Fitting a nanobody to a mixed surface on RimM

How does a binder cover an oily patch when charged groups crowd its edges? Hydrophobic side chains gain from being buried, but any charge or backbone amide buried with them needs a partner to replace the water it loses. That is the problem posed by this site on ribosome maturation factor RimM from Clostridium botulinum. All the structures and binding effects described here are computed, and none has been measured.

The target sequence: MKEFLAVGEIINTHGIKGEVKVYPLTDDMKRFKKLKEVFIDGEEKKILSCKLQPNNVVLKIEGIDSIEEANKYRKKLLEIKRENSVKLPKGSYFIADLIECRVIDEDGREIGQISDVIKTGSNDVYEVKGKSEVLVPAIKDIVTNIDIENKTVTIKPLEIWQCE

The starting binder, a 117-residue nanobody: QVQLQESGGGLVQPGGSLRLSCAASGSDFINDLMGWYRQAPGKQRELVAAIAGTSDIKYADSVKGRFTISRDNAKNTVYLQMNSLKPEDTAVYYCTAFSFDPPGFYWGQGTQVTVSS

Predicted starting complex, target first:
């Protein structure tokens, strides 16, 4: 397991006092309210305030005090040490734990590996890279098992849920 | 029930451009995962691009930097701007939607794109 977990990406500035808008890389945005610090480029920074929005999180981060400074942080990852992570509710996963999991279908076919997780307003979508690229909606009707310890995600065959 | 109608396909020379459009009806367009797949003769369908919301976009590696997916929520329409077209981009292009409530994956009828001298 990686020593650091990516929990968000800074995607925009927010306001004039250096707040940043963060795209969550965890499936539970409420985690951000419990975080006291994050790492950016390996440097520890305190979180001074957190506001949850429907699809993102607004953070005030120590040392980022203006729009100009906040703009320098666009696209940077927010990381935490795994030992400082909060336990997730049952059925929730860190994105870092899902990345590189093998994706197999229930017929035993290997589909590929998870390369990214897309957040939507409803559910996550797994980007799976193999012989081709497949987008797998992370819902129980399609994703039937997630085994983080063995790095394996099981889905229904594509012909069942991706058919016309 | 979601219905998808593609338009904008055709013949184009290498290096040319086309813009595909996909009109969606019966979908919760803003919340659905919208996308484009393509299928060349004798090959499996493959992802080209997908968009969730306004800024969560994914591209197949083979089209990055050349293709741009976008959406017009007022018109319930998804676009695929295809620039610097190559003969290997020749395929039937399908608009897709995945609705989350109720779950369902939907395909348009497809539009032919042919890149040839």
């Amino acid at each position: 397991m990686k020593e650091f977990l990516a929990v968000g990406e800074i995607i925009n500035t927010h306001g004039i006092k250096g707040e940043v808008k963060v795209y969550p890389l965890t499936d539970d945005m409420k985690r951000f309210k419990k975080l006291k610090e994050v790492f950016i480029d390996g440097e520890e920074k305190k979180i001074l305030s957190c506001k949850l929005q429907p699809n993102n999180v607004v953070l005030k981060i120590e040392g980022i005090d203006s729009i100009e400074e906040a703009n320098k942080y666009r696209k940077k990852l927010l990381e935490i040490k795994r030992e400082n992570s909060v336990k997730l509710p049952k059925g929730s996963y860190f994105i870092a734990d899902l990345i590189e999991c093998r994706v197999i279908d229930e017929d035993g076919r290997e589909i590929g590996q998870i390369s990214d997780v897309i957040k939507t307003g409803s559910n996550d979508v797994y980007e799976v890279k193999g012989k081709s690229e497949v987008l797998v909606p992370a819902i129980k009707d399609i994703v039937t098992n997630i085994d983080i310890e063995n790095k394996t995600v099981t889905i229904k065959p594509l012909e069942i849920w991706q058919c016309e | 029930q979601v219905q998808l109608q593609e338009s904008g396909g055709g013949l184009v020379q290498p290096g040319g451009s086309l813009r595909l459009s996909c009109a969606a009806s019966g979908s919760d367009f803003i919340n659905d995962l919208m996308g484009w797949y393509r299928q060349a003769p004798g090959k499996q369908r493959e992802l080209v691009a997908a968009i969730a919301g306004t800024s969560d976009i994914k591209y197949a590696d083979s089209v990055k930097g050349r293709f741009t997916i976008s959406r017009d929520n007022a018109k319930n329409t998804v676009y695929l701007q295809m620039n610097s077209l190559k003969p290997e981009d020749t395929a039937v292009y399908y608009c897709t939607a995945f609705s989350f409530d109720p779950p369902g994956f939907y395909w348009g009828q497809g539009t032919q794109v042919t890149v040839s001298s």

Residues are numbered sequentially along each chain, not by an antibody scheme. In the starting model, the binder's Leu33 rests on the target's Val125 and Leu135, while Lys58 forms salt bridges with the target's Asp116 and Glu127. The binder's CDR3 loop reaches from the target's Ser122 to its Trp161 and Gln162. Each candidate is made from the best design so far, the incumbent, and compared with it. Mutations always refer to the binder.

1. Checked in silico, Phe29 to Val, Ser99 to Ala and Asp101 to Ser together look like a downgrade. Position 29 is in CDR1 and the other two are in CDR3, and none has a steady target contact beforehand. The candidate yields no reliable pose, so contacts cannot explain the loss, and the starting design stays.

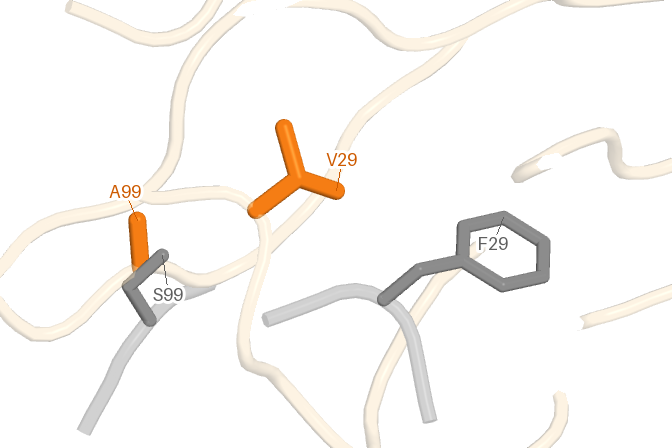
Phe29 to Val and Ser99 to Ala, laid onto the earlier pose, with old side chains gray and new ones orange; target residues, blue in these close-ups, are too distant to appear. Throughout, dashed lines are the polar contacts of just the one model drawn; the text goes by what most predictions agree on, which may be fewer bonds.

2. After Ala52 to Pro and Phe98 to Trp, the binder is predicted to bind far more loosely. In the incumbent, Ala52 of CDR2 touches the target's Thr120, and Phe98 of CDR3 lies against its Pro137, Ile139 and Ile142. Proline restricts the backbone and tryptophan needs more room, so either could spoil the fit, but no dependable pose emerges to show how. Both are dropped.

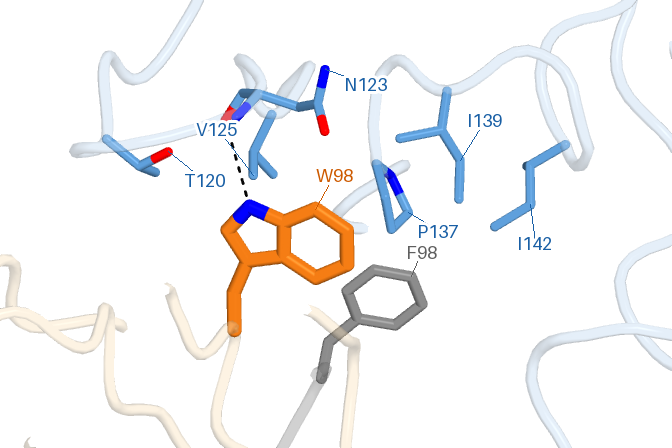
Phe98 to Trp, with the target's Val125, Pro137, Ile139 and Ile142 among the residues shown.

3. The Ile30 to Arg variant is predicted to preserve affinity. This CDR1 position makes no lasting contact with either side chain, so the new charge apparently has no partner. The binder's Phe100 picks up a contact with the target's Ile139, to no evident benefit, and Ile30 stays.

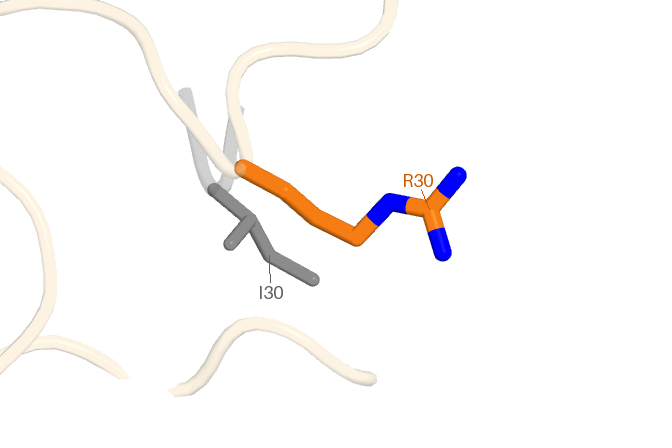
Ile30 to Arg, with no target residue near enough to draw.

4. With Thr54 to Asp, Asp101 to Ser and Phe105 to Gln, the binder is expected to engage the target less readily. Thr54 in CDR2 and Asp101 have no steady contacts, whereas Phe105 in CDR3 leans on the target's Trp161 and Gln162. Losing that ring may matter here, but the pose is too uncertain to assign blame, and the set is discarded.

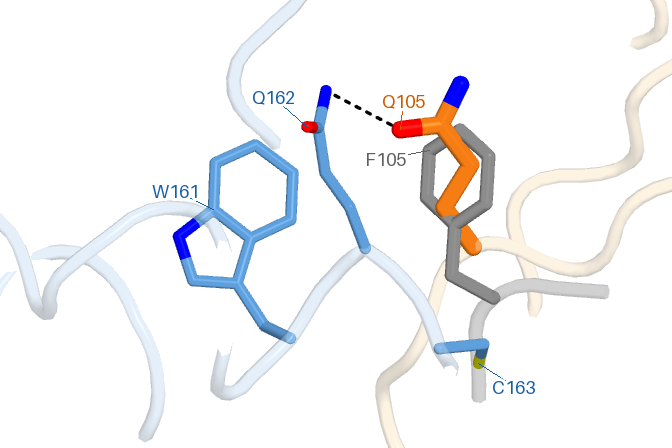
Phe105 to Gln beside the target's Trp161, Gln162 and Cys163.

5. Modelled alone, Asp101 to Ser looks like a wash. Neither side chain holds on to the target, so this CDR3 charge seems dispensable. The mutation is not kept, but by itself it does not reproduce the losses of candidates 1 and 4.

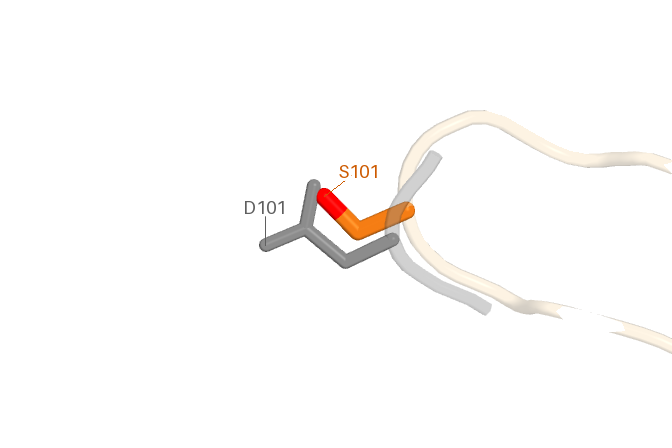
Asp101 to Ser, with no target residue within drawing range.

6. After Leu33 to Ile, Pro103 to Ala and Phe105 to Ile, predicted binding is much weaker. All three positions touch the target in the incumbent: Leu33 of CDR1 at Val125 and Leu135, Pro103 of CDR3 at Ile139, and Phe105 at Trp161 and Gln162. The replacements are all nonpolar, which suggests that oiliness without the matching shape is not enough. There is no trustworthy pose to confirm this, and the incumbent stands.

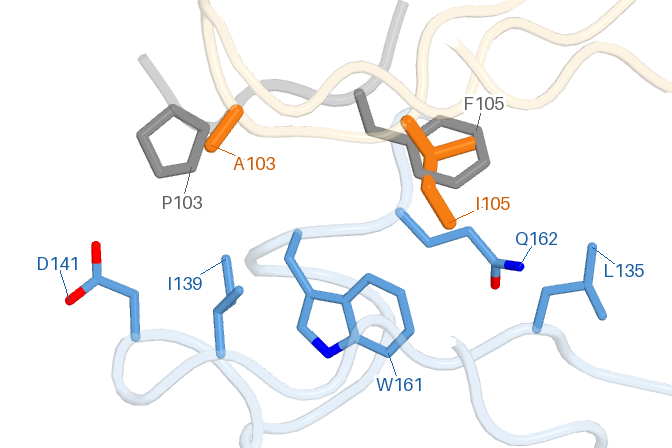
Phe105 to Ile and Pro103 to Ala near the target's Leu135, Ile139, Trp161 and Gln162.

7. The variant combining Phe98 to Ile and Phe105 to Gln is predicted to enhance affinity. The pose shifts, and Ile98 keeps the target's Pro137 while trading Ile139 and Ile142 for Val125 and Leu135. Gln105 still lies against Trp161 and Gln162, but adds a hydrogen bond to Gln162 and backbone-to-backbone bonds with Trp161 and Cys163. The binder's Tyr37 leaves Gln162 for the target's Leu135 and the backbone of Glu133. Since Gln105 also appears in the weaker candidate 4, its value may depend on its company, and the credit belongs to the pair. This becomes the incumbent.

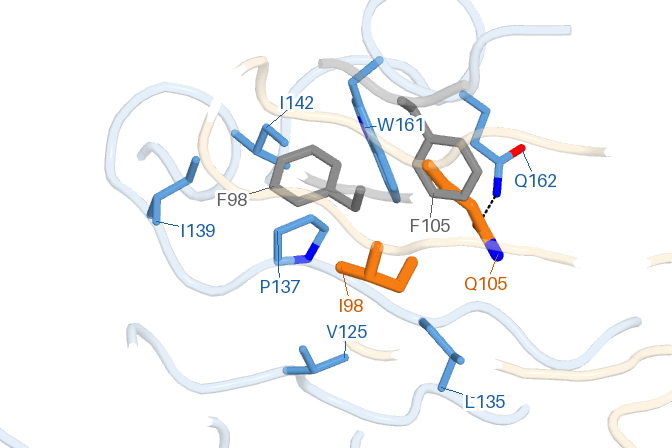
Phe105 to Gln and Phe98 to Ile, with target residues including Val125, Leu135, Pro137, Trp161 and Gln162.

8. Given Asp56 to Thr, Lys58 to Tyr and Pro103 to Leu, the binder is predicted to bind less readily. Position 56 in CDR2 only grazes the target before and after, and Leu103 adds the target's Ile142 to its Ile139 contact. Tyr58, also in CDR2, still touches Glu127 but cannot make the lysine's salt bridges to Asp116 and Glu127. That is a plausible cause, though it is not isolated, and the binder's Trp107 also loses a backbone bond with the target's Cys163. None of these mutations is kept.

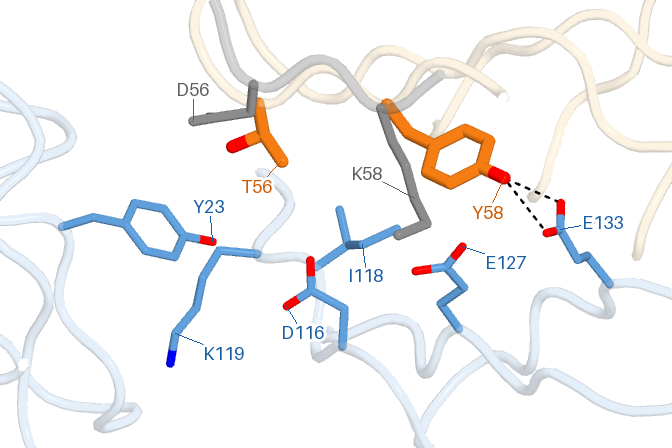
Lys58 to Tyr and Asp56 to Thr near the target's Asp116, Ile118, Lys119 and Glu127.

9. Checked on its own, Pro103 to Ala makes little computed difference. Proline sits against the target's Ile139, while alanine only brushes Ile139 and Ile142. That contact seems to contribute little in this pose, and Pro103 remains.

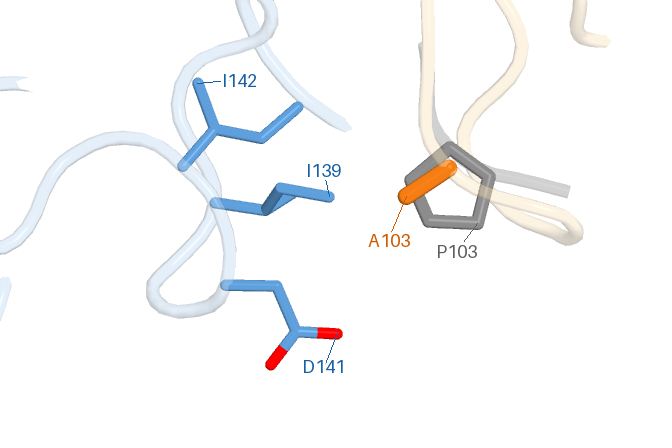
Pro103 to Ala beside the target's Ile139, Asp141 and Ile142.

10. After Tyr106 to Asp, the binder likely binds more loosely in the model. The CDR3 tyrosine rests on the target's Cys163, which the short, charged aspartate hardly reaches. Next door, the binder's Trp107 loses its backbone bond to Cys163, and Phe100 loses the target's Ser122 and Ile139. The ring may help seat this end of the loop, and it stays.

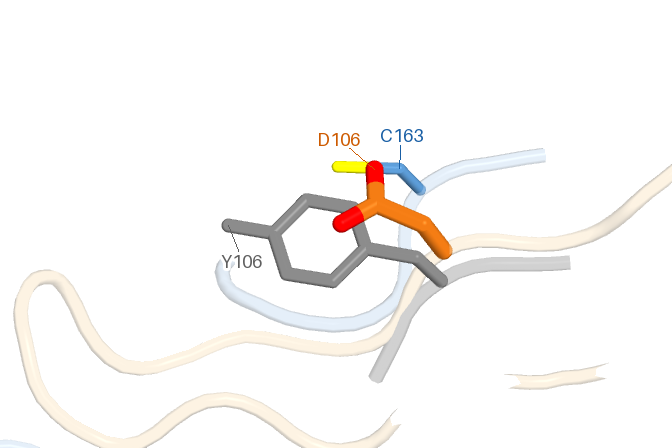
Tyr106 to Asp next to the target's Cys163.

11. The Gly104 to Ala variant is predicted to raise affinity by a large margin. This CDR3 glycine skims the target's Pro137, Ile142 and Trp161, and alanine likewise only skims Pro137, Trp161 and Cys163. Direct contacts therefore explain little; the methyl group may instead steady the loop by limiting backbone freedom. In the framework, the binder's Gln44 and Arg45 gain hydrogen bonds to the target's backbone at Gly130 and Glu133, respectively, while Tyr37 and Leu47 lose theirs to Glu133. Ala104 joins the incumbent.

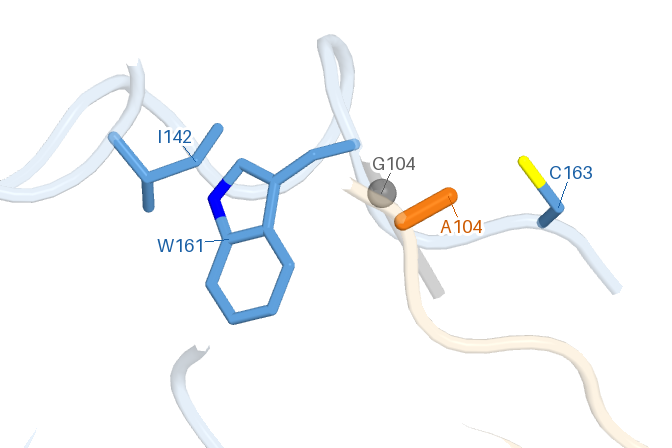
Gly104 to Ala with the target's Ile142, Trp161 and Cys163.

12. With Thr54 to Asp, the binder is expected to bind about as before. Neither residue makes a steady contact from this CDR2 position, so the added charge probably stays in water. The incumbent is unchanged.

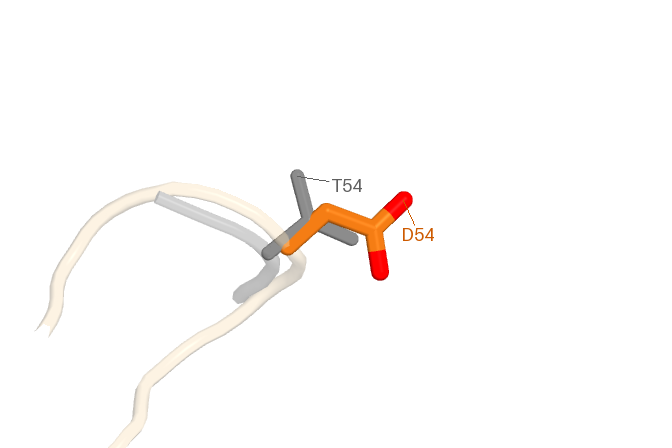
Thr54 to Asp, with no target residue close enough to show.

13. Checked together in silico, Phe29 to Val, Thr54 to Asp and Asp101 to Ser look like an upgrade. None has a steady target contact before or after. The binder's Asp56 gains a contact with the target's Lys119, while Ile98 loses Val125 and Lys58 loses its packing against Asp116, which offers no clear explanation. The mutations at 54 and 101 were each neutral alone, the latter in the starting design, but Val29 is never tested singly and cannot take the credit. All three are carried forward.

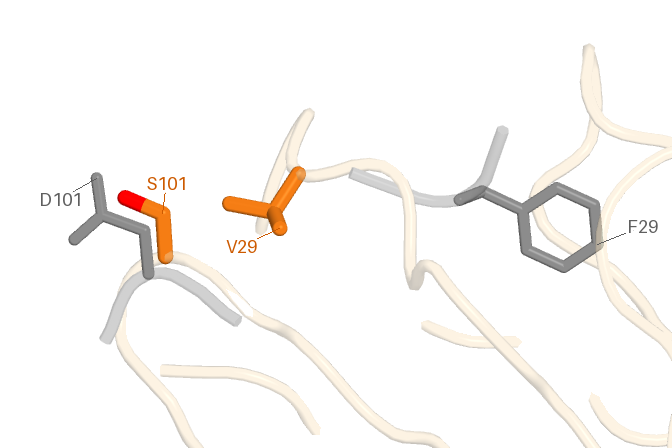
Phe29 to Val and Asp101 to Ser, with the old binder laid onto the new pose and no target residue near enough to draw.

14. After Gln105 to Arg, the binder is predicted to bind far more loosely. By now Gln105 also touches the target's Leu135 and hydrogen-bonds to its backbone. Arginine keeps the contacts with Trp161, Gln162 and Cys163 but loses Leu135, and the binder's Trp107 loses its hydrogen bonds to Gln162 and Cys163. A long, charged side chain seems ill suited to a space that a neutral amide bridges, so Gln105 stays.

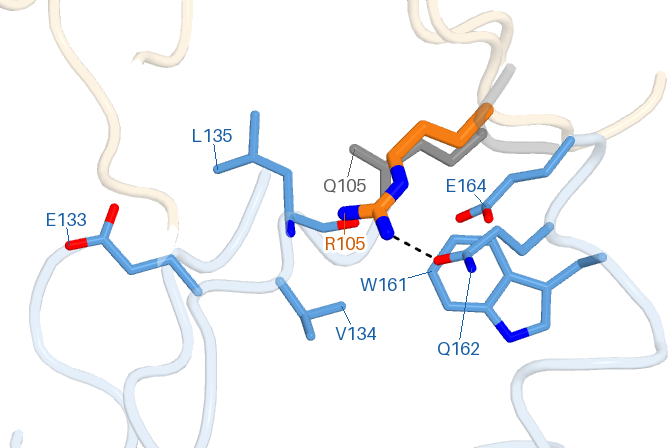
Gln105 to Arg among target residues including Leu135, Trp161, Gln162 and Glu164.

15. The Ser99 to Pro variant is predicted to lower affinity sharply. Serine only grazes the target's Pro137, and proline has no steady contact. The neighboring Phe100 gives up the target's Thr120 and gains Ser122, while the binder's Leu47 and Asp56 lose Glu127 and Lys119. Proline removes a backbone NH and restricts rotation, so it may distort CDR3. Ser99 is retained.

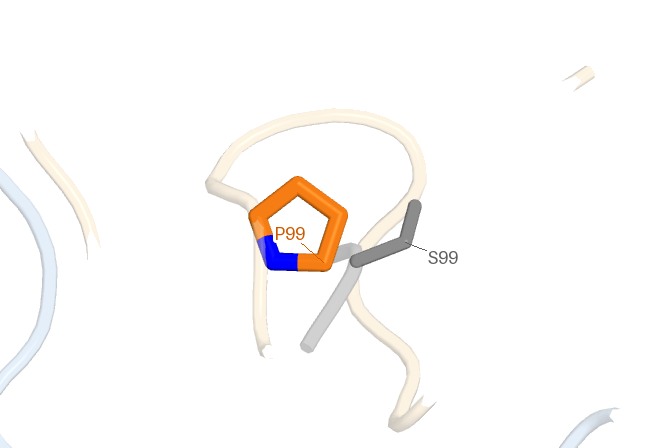
Ser99 to Pro, with no target residue close enough to appear.

The best design overall is candidate 13, which carries Phe29 to Val, Thr54 to Asp, Phe98 to Ile, Asp101 to Ser, Gly104 to Ala and Phe105 to Gln. It is predicted to bind far better than the start, with a confidently modelled interface.

Its sequence: QVQLQESGGGLVQPGGSLRLSCAASGSDVINDLMGWYRQAPGKQRELVAAIAGDSDIKYADSVKGRFTISRDNAKNTVYLQMNSLKPEDTAVYYCTAISFSPPAQYWGQGTQVTVSS

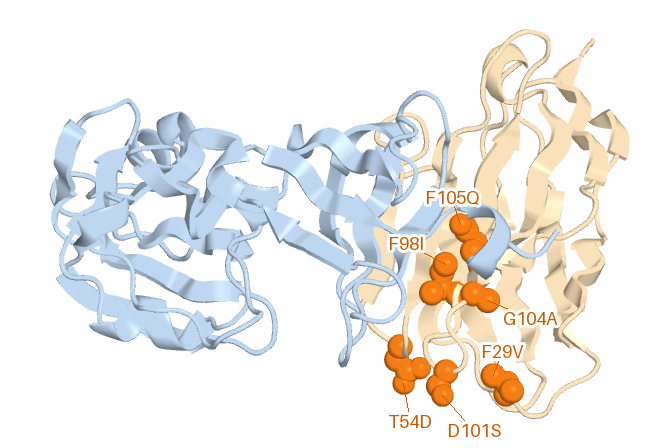
The final complex, with the target pale blue, the binder pale orange and the side chains that differ from the start as orange spheres.

The predictions favor a binder that covers the target's Ile118, Val125, Leu135 and Pro137 with well-fitted hydrophobic side chains, here Leu33, Tyr37, Leu47, Ile98 and Phe100. At the acidic edge they favor keeping a positive charge, Lys58, opposite the target's Asp116 and Glu127. Along the target's Trp161 to Glu164, they favor a neutral amide at binder position 105, introduced together with Ile98, followed by the rings of Tyr106 and Trp107. Trp107 loses its backbone bond to Cys163 in three weaker candidates, so that bond looks worth protecting.

Within CDR3, the models strongly prefer alanine to glycine at 104, while positions 30, 54, 101 and 103 each tolerate the single substitution tried. They argue against proline at 99, arginine at 105 and aspartate at 106, and, less cleanly, against giving up Lys58 or combining Pro52 with Trp98.